# Exploring substitutions in a nanobody against a bacterial ABM domain protein

The target was a bacterial ABM domain-containing protein, and the binder was a nanobody of 113 residues.

Target sequence: MYGLIGRMLSVDGQRDALLDLLLEGTGEMPGCVSYIVARDPKDPNGIWITEVWETQAHHMASLKLPAVQTTIAKARPIIAGFAERFETEPVLRS

Starting nanobody: DVQLQASGGGSVQAGGSLRLSCVASQNISSLISMGWYRQVPGSQRERVALILNDRITIAGSVEGRFTISRDNAKNSIYLQMNNLKPEDSAVYYCRAFNFGDYWGQGTQVTVSS

Here is the predicted structure of the unmutated complex.
Amino acid sequence: MYGLIGRMLSVDGQRDALLDLLLEGTGEMPGCVSYIVARDPKDPNGIWITEVWETQAHHMASLKLPAVQTTIAKARPIIAGFAERFETEPVLRS
Amino acid sequence: DVQLQASGGGSVQAGGSLRLSCVASQNISSLISMGWYRQVPGSQRERVALILNDRITIAGSVEGRFTISRDNAKNSIYLQMNNLKPEDSAVYYCRAFNFGDYWGQGTQVTVSS
């Protein structure tokens, strides 16, 4: 298992638009076990993204999917920053 | 997949200048951000300079001395380092972000007194 926990900042007033874009573009990604986007309750522009993949290679391959590339292109102008990004080894409860 | 090739490191006396280059294997205008990080042995990598959506962020420790720039036609970013100090000695890495992390191999900068 390959995990990512990351924090992203939206442009002011665009957090929910960014969330909608991320949710729209991540519906069918081979090898994706879980993909959760969340608001940071302490920062009106903050988003947490928690990902679980079968392998790191599956995550890297997902970035080449047409739907994901479309999402990235739409999201790019409303992203103001990124901060913490951690690689993890998820242990899943069955 | 984005491949990054960093170059331009070397040895220089304090007060000198160096210009680092990073060439990407694909169109950098489609990337969310590119930037420069540095690392001394035994420490974590630290962010030096970042370009994100035409916004530039420079670390306080190098503000006024280092400048980051981008040339989309050459798929390159640059770090102009002026008035170099011994504490700037490190391996410098370029990084691209596009929901994946892509790192160059690094280039050594050594500043002597």

Every structure and binding outcome here comes from computation, not experiment. Residues are numbered sequentially along each chain, without an antibody numbering scheme.

The site combined target helix residues L22, H59, I72 and R76, loop residue I79, and strand residues M8 and A80 to R85. All three of the nanobody's binding loops, CDR1 to CDR3, met this surface. Each mutant was made from and compared with the current lead, initially the starting nanobody.

## 1. D101Y

In CDR3, D101 formed a salt bridge with target R85. With tyrosine there, computed binding went down sharply. The mutant could not be placed reliably on the target, possibly because a bulky, neutral ring could not replace the charge pairing.

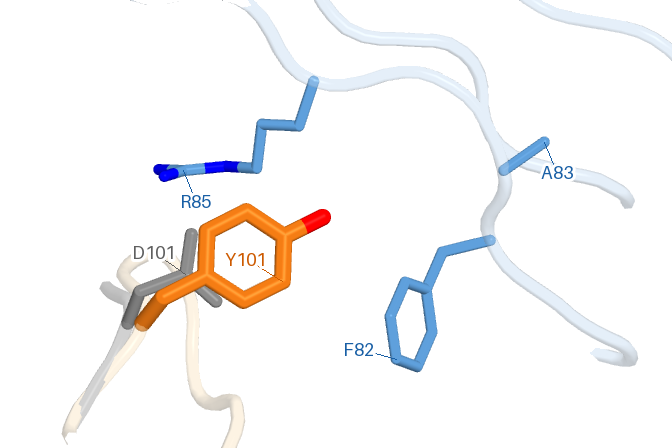
D101Y laid onto the earlier pose near target F82, A83 and R85, with the old side chain gray, the new one orange and target residues blue. Throughout, dashed lines are the polar contacts of just the one model drawn; the text follows the consensus of the predictions, so the two can differ.

## 2. F99L

CDR3 residue F99 nestled among target M8, L22, I72 and I79, with backbone hydrogen bonds to H59 and R85. Leucine weakened the modelled interaction. It kept those bonds and touched target I72 and F82, but lost M8, L22 and I79, suggesting it was too small for this hydrophobic pocket.

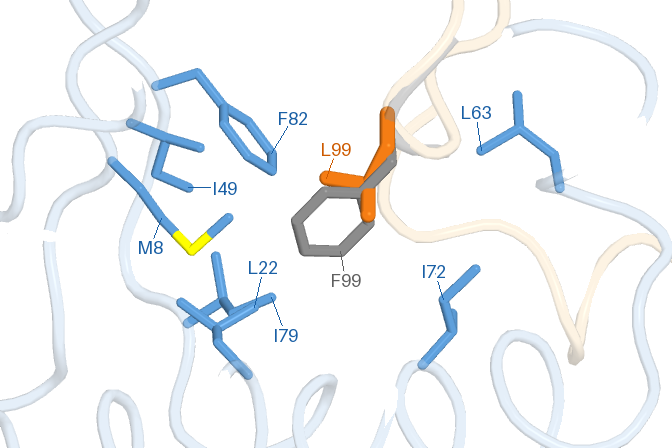
F99L among target M8, L22, I72, I79 and F82.

## 3. N53F

N53, in CDR2, lay against target R76 and hydrogen-bonded to its backbone. The phenylalanine mutant underperformed in silico. The ring touched target R76 and I79 but could not make the hydrogen bond, and binder I32 lost target I72 and I79. These losses apparently outweighed a new salt bridge between binder D54 and target R76.

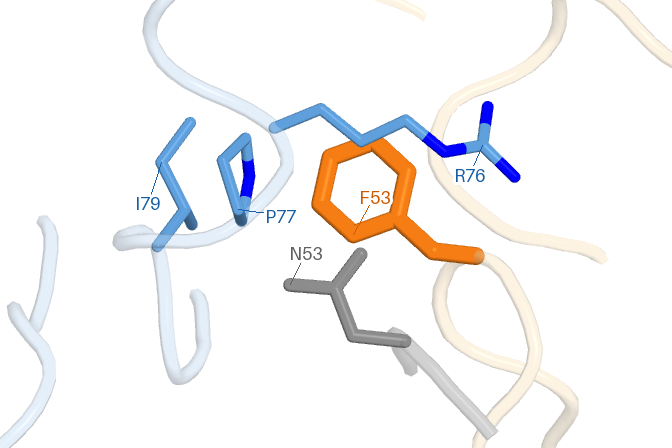
N53F beside target R76, P77 and I79.

## 4. S30A

S30, in CDR1, only grazed target R76. Alanine was predicted to be harmless, though no improvement, and was not kept. It was similarly peripheral, so the serine hydroxyl probably contributed little.

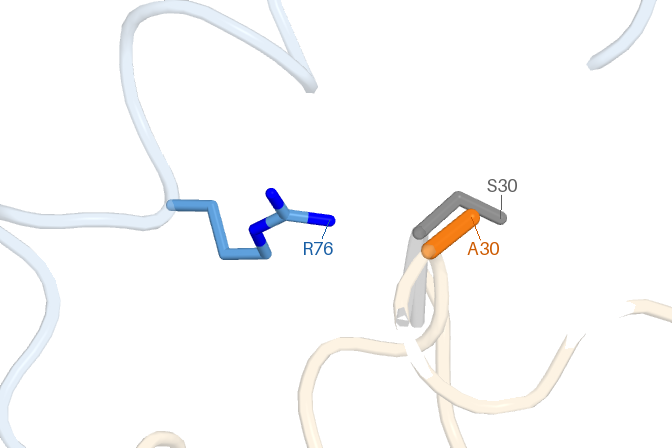
S30A near target R76.

## 5. F99Y

This substitution added a hydroxyl to the binder ring lying among target M8, L22, I72 and I79. The modelled interaction became much weaker, and no dependable complex emerged. A polar tip may have been costly in such nonpolar surroundings.

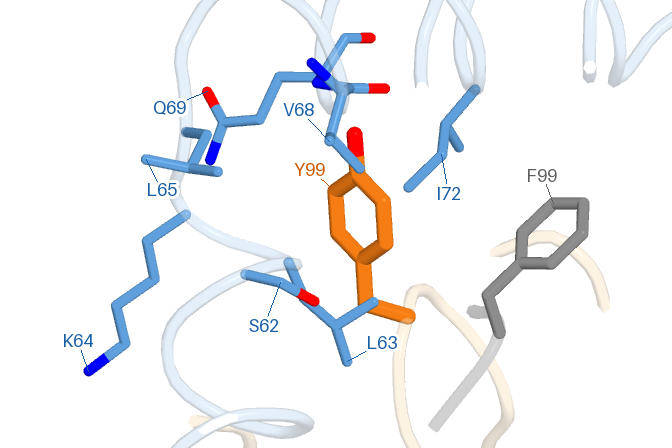
F99Y laid onto the earlier pose near target L63, V68, Q69 and I72.

## 6. I32A

CDR1 residue I32 rested against target I72, R76 and I79. On trimming it to alanine, computed binding went up, and the mutant became the current lead.

A32 merely brushed target F82, but the nanobody shifted, bringing its L31 against target I79, A80 and G81. Although some contacts elsewhere were lost, removing bulk seemingly let CDR1 settle better along the strand.

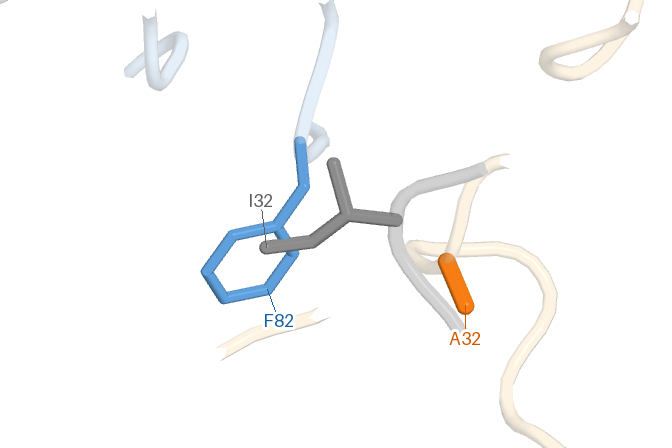
I32A near target F82, with the old binder laid onto the new pose.

## 7. L31F

Binder L31 now ran along target I79 to F82, sharing a backbone-to-backbone hydrogen bond with F82. Phenylalanine was predicted to be very harmful. The pose moved, F31 only skimmed target R76, and binder S33 lost its hydrogen bond to the target F82 backbone. The ring was probably too bulky for leucine's place.

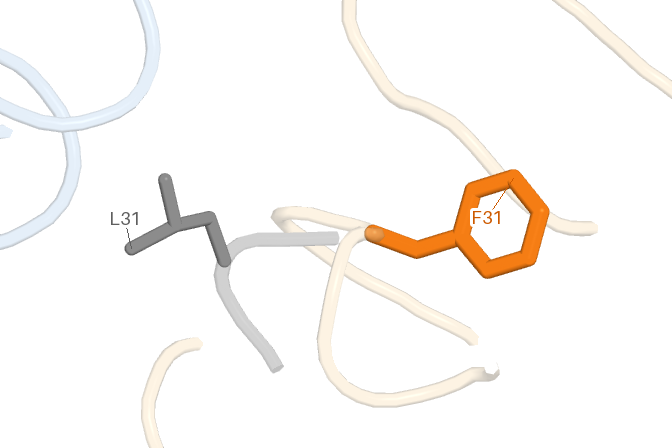
L31F, with the old binder laid onto the new pose and no target residue close enough to draw.

## 8. L52T

In CDR2, L52 touched target G81 and A83. Threonine lowered computed binding. It met target G81 and F82, while binder L31 lost its contacts with both, including the backbone hydrogen bond. A shorter side chain, branched near the backbone, may have disturbed the neighboring loop's fit.

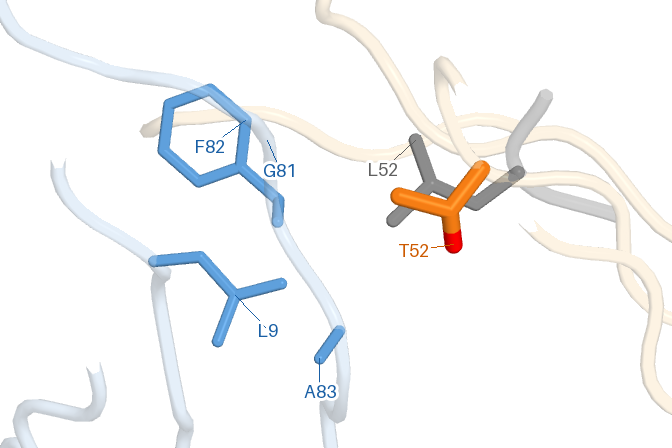
L52T beside target L9, G81, F82 and A83.

## 9. F99Y

Tyrosine was tried again, now alongside A32, where binder F99 contacted target M8, L22, I72, I79 and F82 and hydrogen-bonded to R85 through its backbone. The mutant underperformed in silico. Y99 retained only target I72 and F82, again suggesting that the pocket disfavored a hydroxyl.

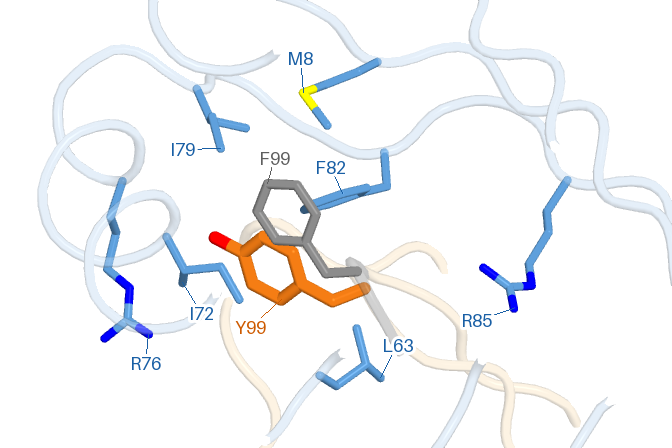
F99Y among target M8, I72, I79, F82 and R85.

## 10. L52I

Isoleucine replaced its isomer, the binder leucine touching target G81 and A83. The modelled interaction got weaker. I52 kept both contacts, yet binder L31 again lost its backbone bond with target F82. With size and hydrophobicity preserved, branching was the likely cause.

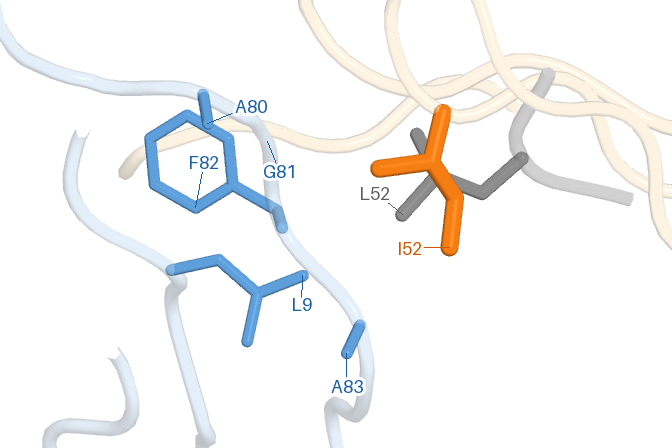
L52I beside target G81, F82 and A83.

## 11. F99W

Tryptophan put a larger ring system where binder F99 met target M8, L22, I72, I79 and F82. This mutant outperformed the current lead in silico and replaced it.

W99 kept all those contacts, although backbone hydrogen bonds from binder 98 and 99 to target R85 disappeared. Its broad face may have filled the pocket more fully, without tyrosine's protruding hydroxyl.

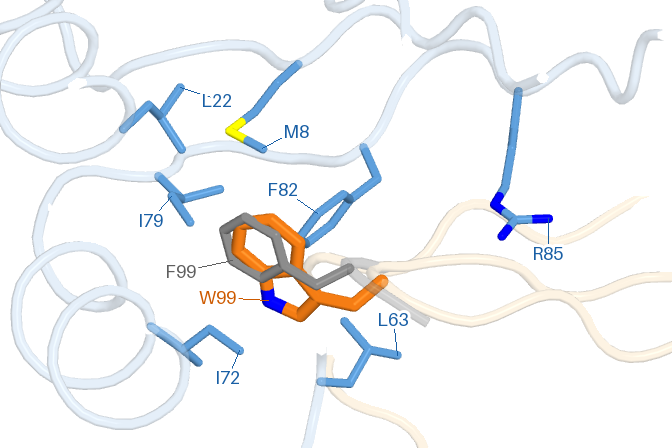
F99W among target M8, L22, L63, I72, I79 and F82.

## 12. L52V

Valine shortened binder L52, which still lay against target G81 and A83. Computed binding fell steeply. V52 touched both, but binder L31 lost target A80, G81 and the backbone bond with F82. Like threonine and isoleucine, valine branches at the beta carbon, a shape that seemed to unseat CDR1.

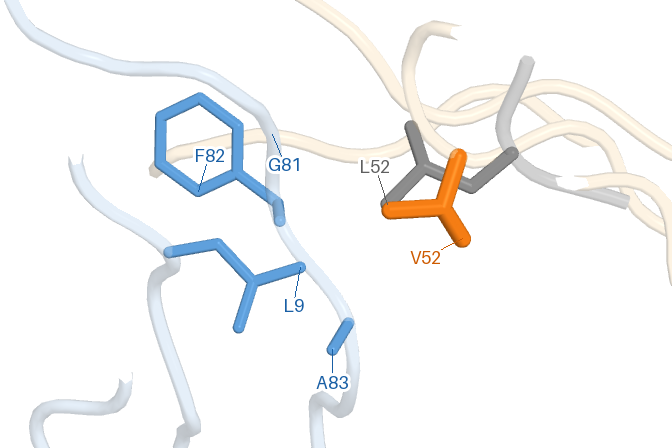
L52V beside target G81, F82 and A83.

## 13. N98D

CDR3 residue N98 leaned on target F82. Aspartate, similar in shape but negatively charged, was predicted to be helpful and was carried forward with A32 and W99.

D98 also touched target F82, so the contacts did not explain the gain. Longer-range attraction to target R85 was one possibility.

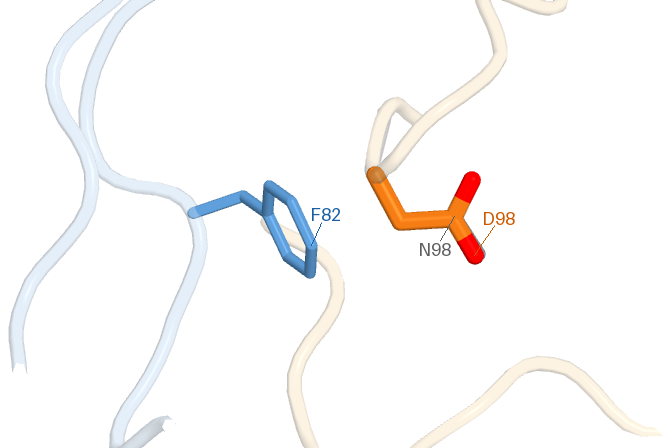
N98D next to target F82.

## 14. D98V

Valine made the binder side chain beside target F82 hydrophobic, and the modelled interaction weakened. V98 kept that contact and gained a backbone hydrogen bond to target R85, but binder D101 lost its salt bridge with R85. Losing the charge or adding a branch may have rearranged the loop.

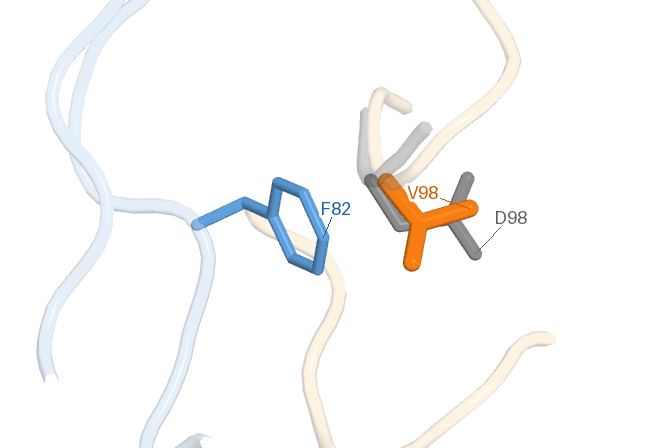
D98V next to target F82.

## 15. F97V

F97, in CDR3, spread across target F82, A83, E84 and R85. The valine mutant underperformed badly in silico. Of these residues, V97 reached only R85, and new hydrogen bonds elsewhere did not compensate. Covering this stretch of strand probably required a broad side chain.

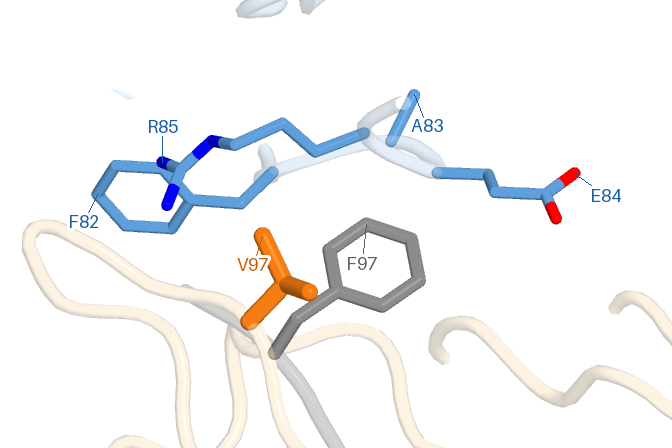
F97V along target F82, A83, E84 and R85.

## 16. W99F

Binder W99, now touching target M8, L22, L63, I72, I79 and F82, was returned to phenylalanine. Computed binding barely changed, and tryptophan stayed.

F99 lost target L22 and L63, but binder D98 and G100 gained backbone hydrogen bonds to target R85, perhaps offsetting the loss. Tryptophan's earlier advantage therefore seemed to depend on its neighbors.

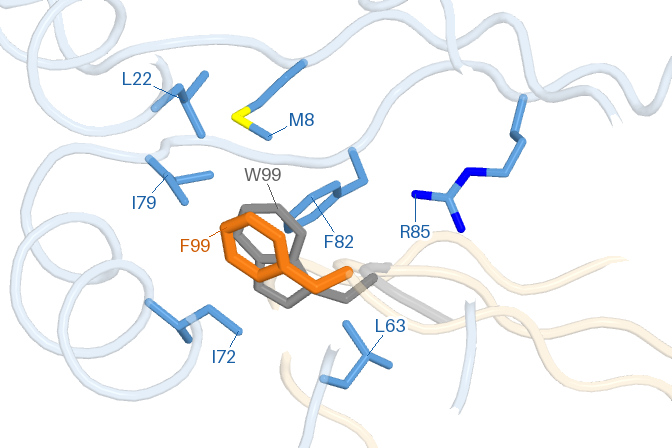
W99F among target M8, L22, L63, I72, I79 and F82.

## 17. D98I

Isoleucine replaced the binder aspartate resting on target F82. It was predicted to be severely harmful, and the model gave no trustworthy binding arrangement. As with valine, a branched, nonpolar side chain seemed ill-suited here, despite the aromatic neighbor.

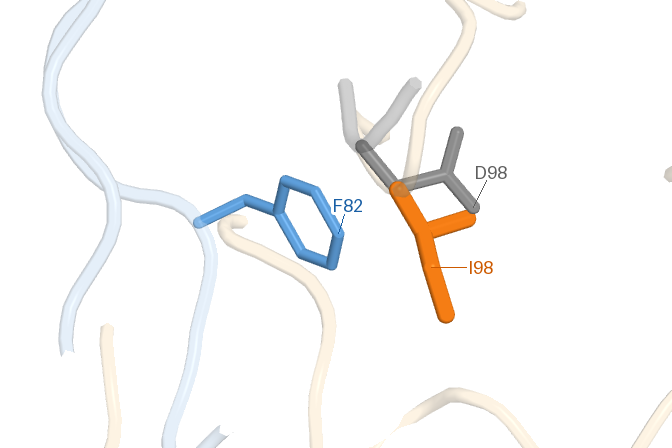
D98I next to target F82.

## 18. G100N

G100, in CDR3, made only glancing contact with target R85. Asparagine left the modelled interaction about as strong and was not adopted. It just brushed target L63 and R85, probably too lightly to matter.

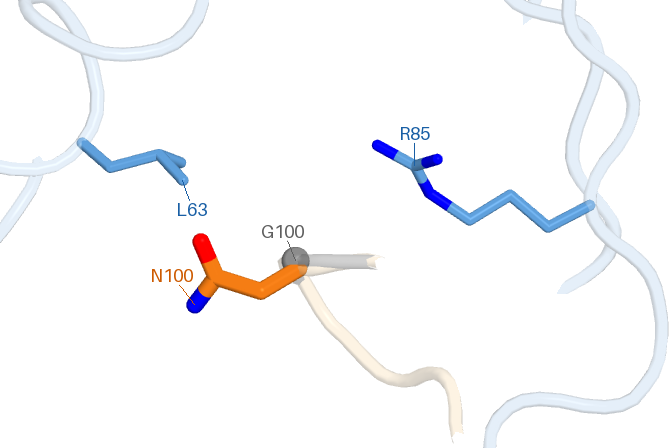
G100N near target L63 and R85.

## The final design and what the target favors

The best design combined I32A, N98D and F99W. It far outperformed the starting nanobody in silico, with a confidently predicted interface.

Final nanobody: DVQLQASGGGSVQAGGSLRLSCVASQNISSLASMGWYRQVPGSQRERVALILNDRITIAGSVEGRFTISRDNAKNSIYLQMNNLKPEDSAVYYCRAFDWGDYWGQGTQVTVSS

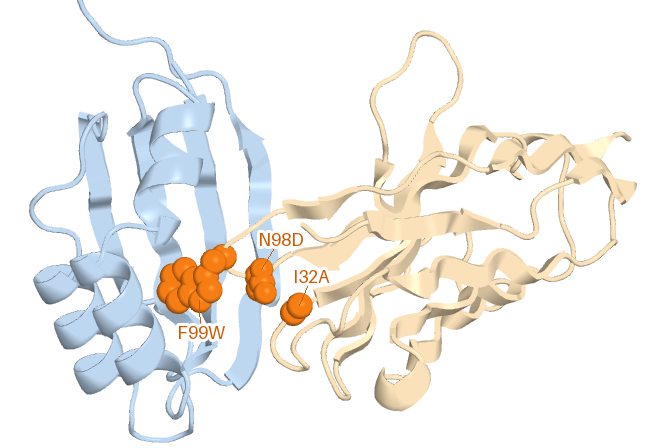
The final complex, with the target pale blue, the binder pale orange and side chains differing from the start as orange spheres.

The predictions favored a large aromatic side chain at binder 99, in the pocket of target M8, L22, L63, I72, I79 and F82. Tryptophan or phenylalanine served, whereas leucine and tyrosine fared worse.

Along the target strand, they favored phenylalanine at binder 97 and leucines at 31 and 52, with a small residue at 32 apparently letting L31 pair with the F82 backbone. They also favored aspartate at binder 101, bridging to target R85, and at 98. Binder 30 and 100 tolerated the modest changes tried.

The modelled results argued against bulky rings at binder 31, 53 and 101, against shrinking 97, and against beta-branched side chains at 52 and 98.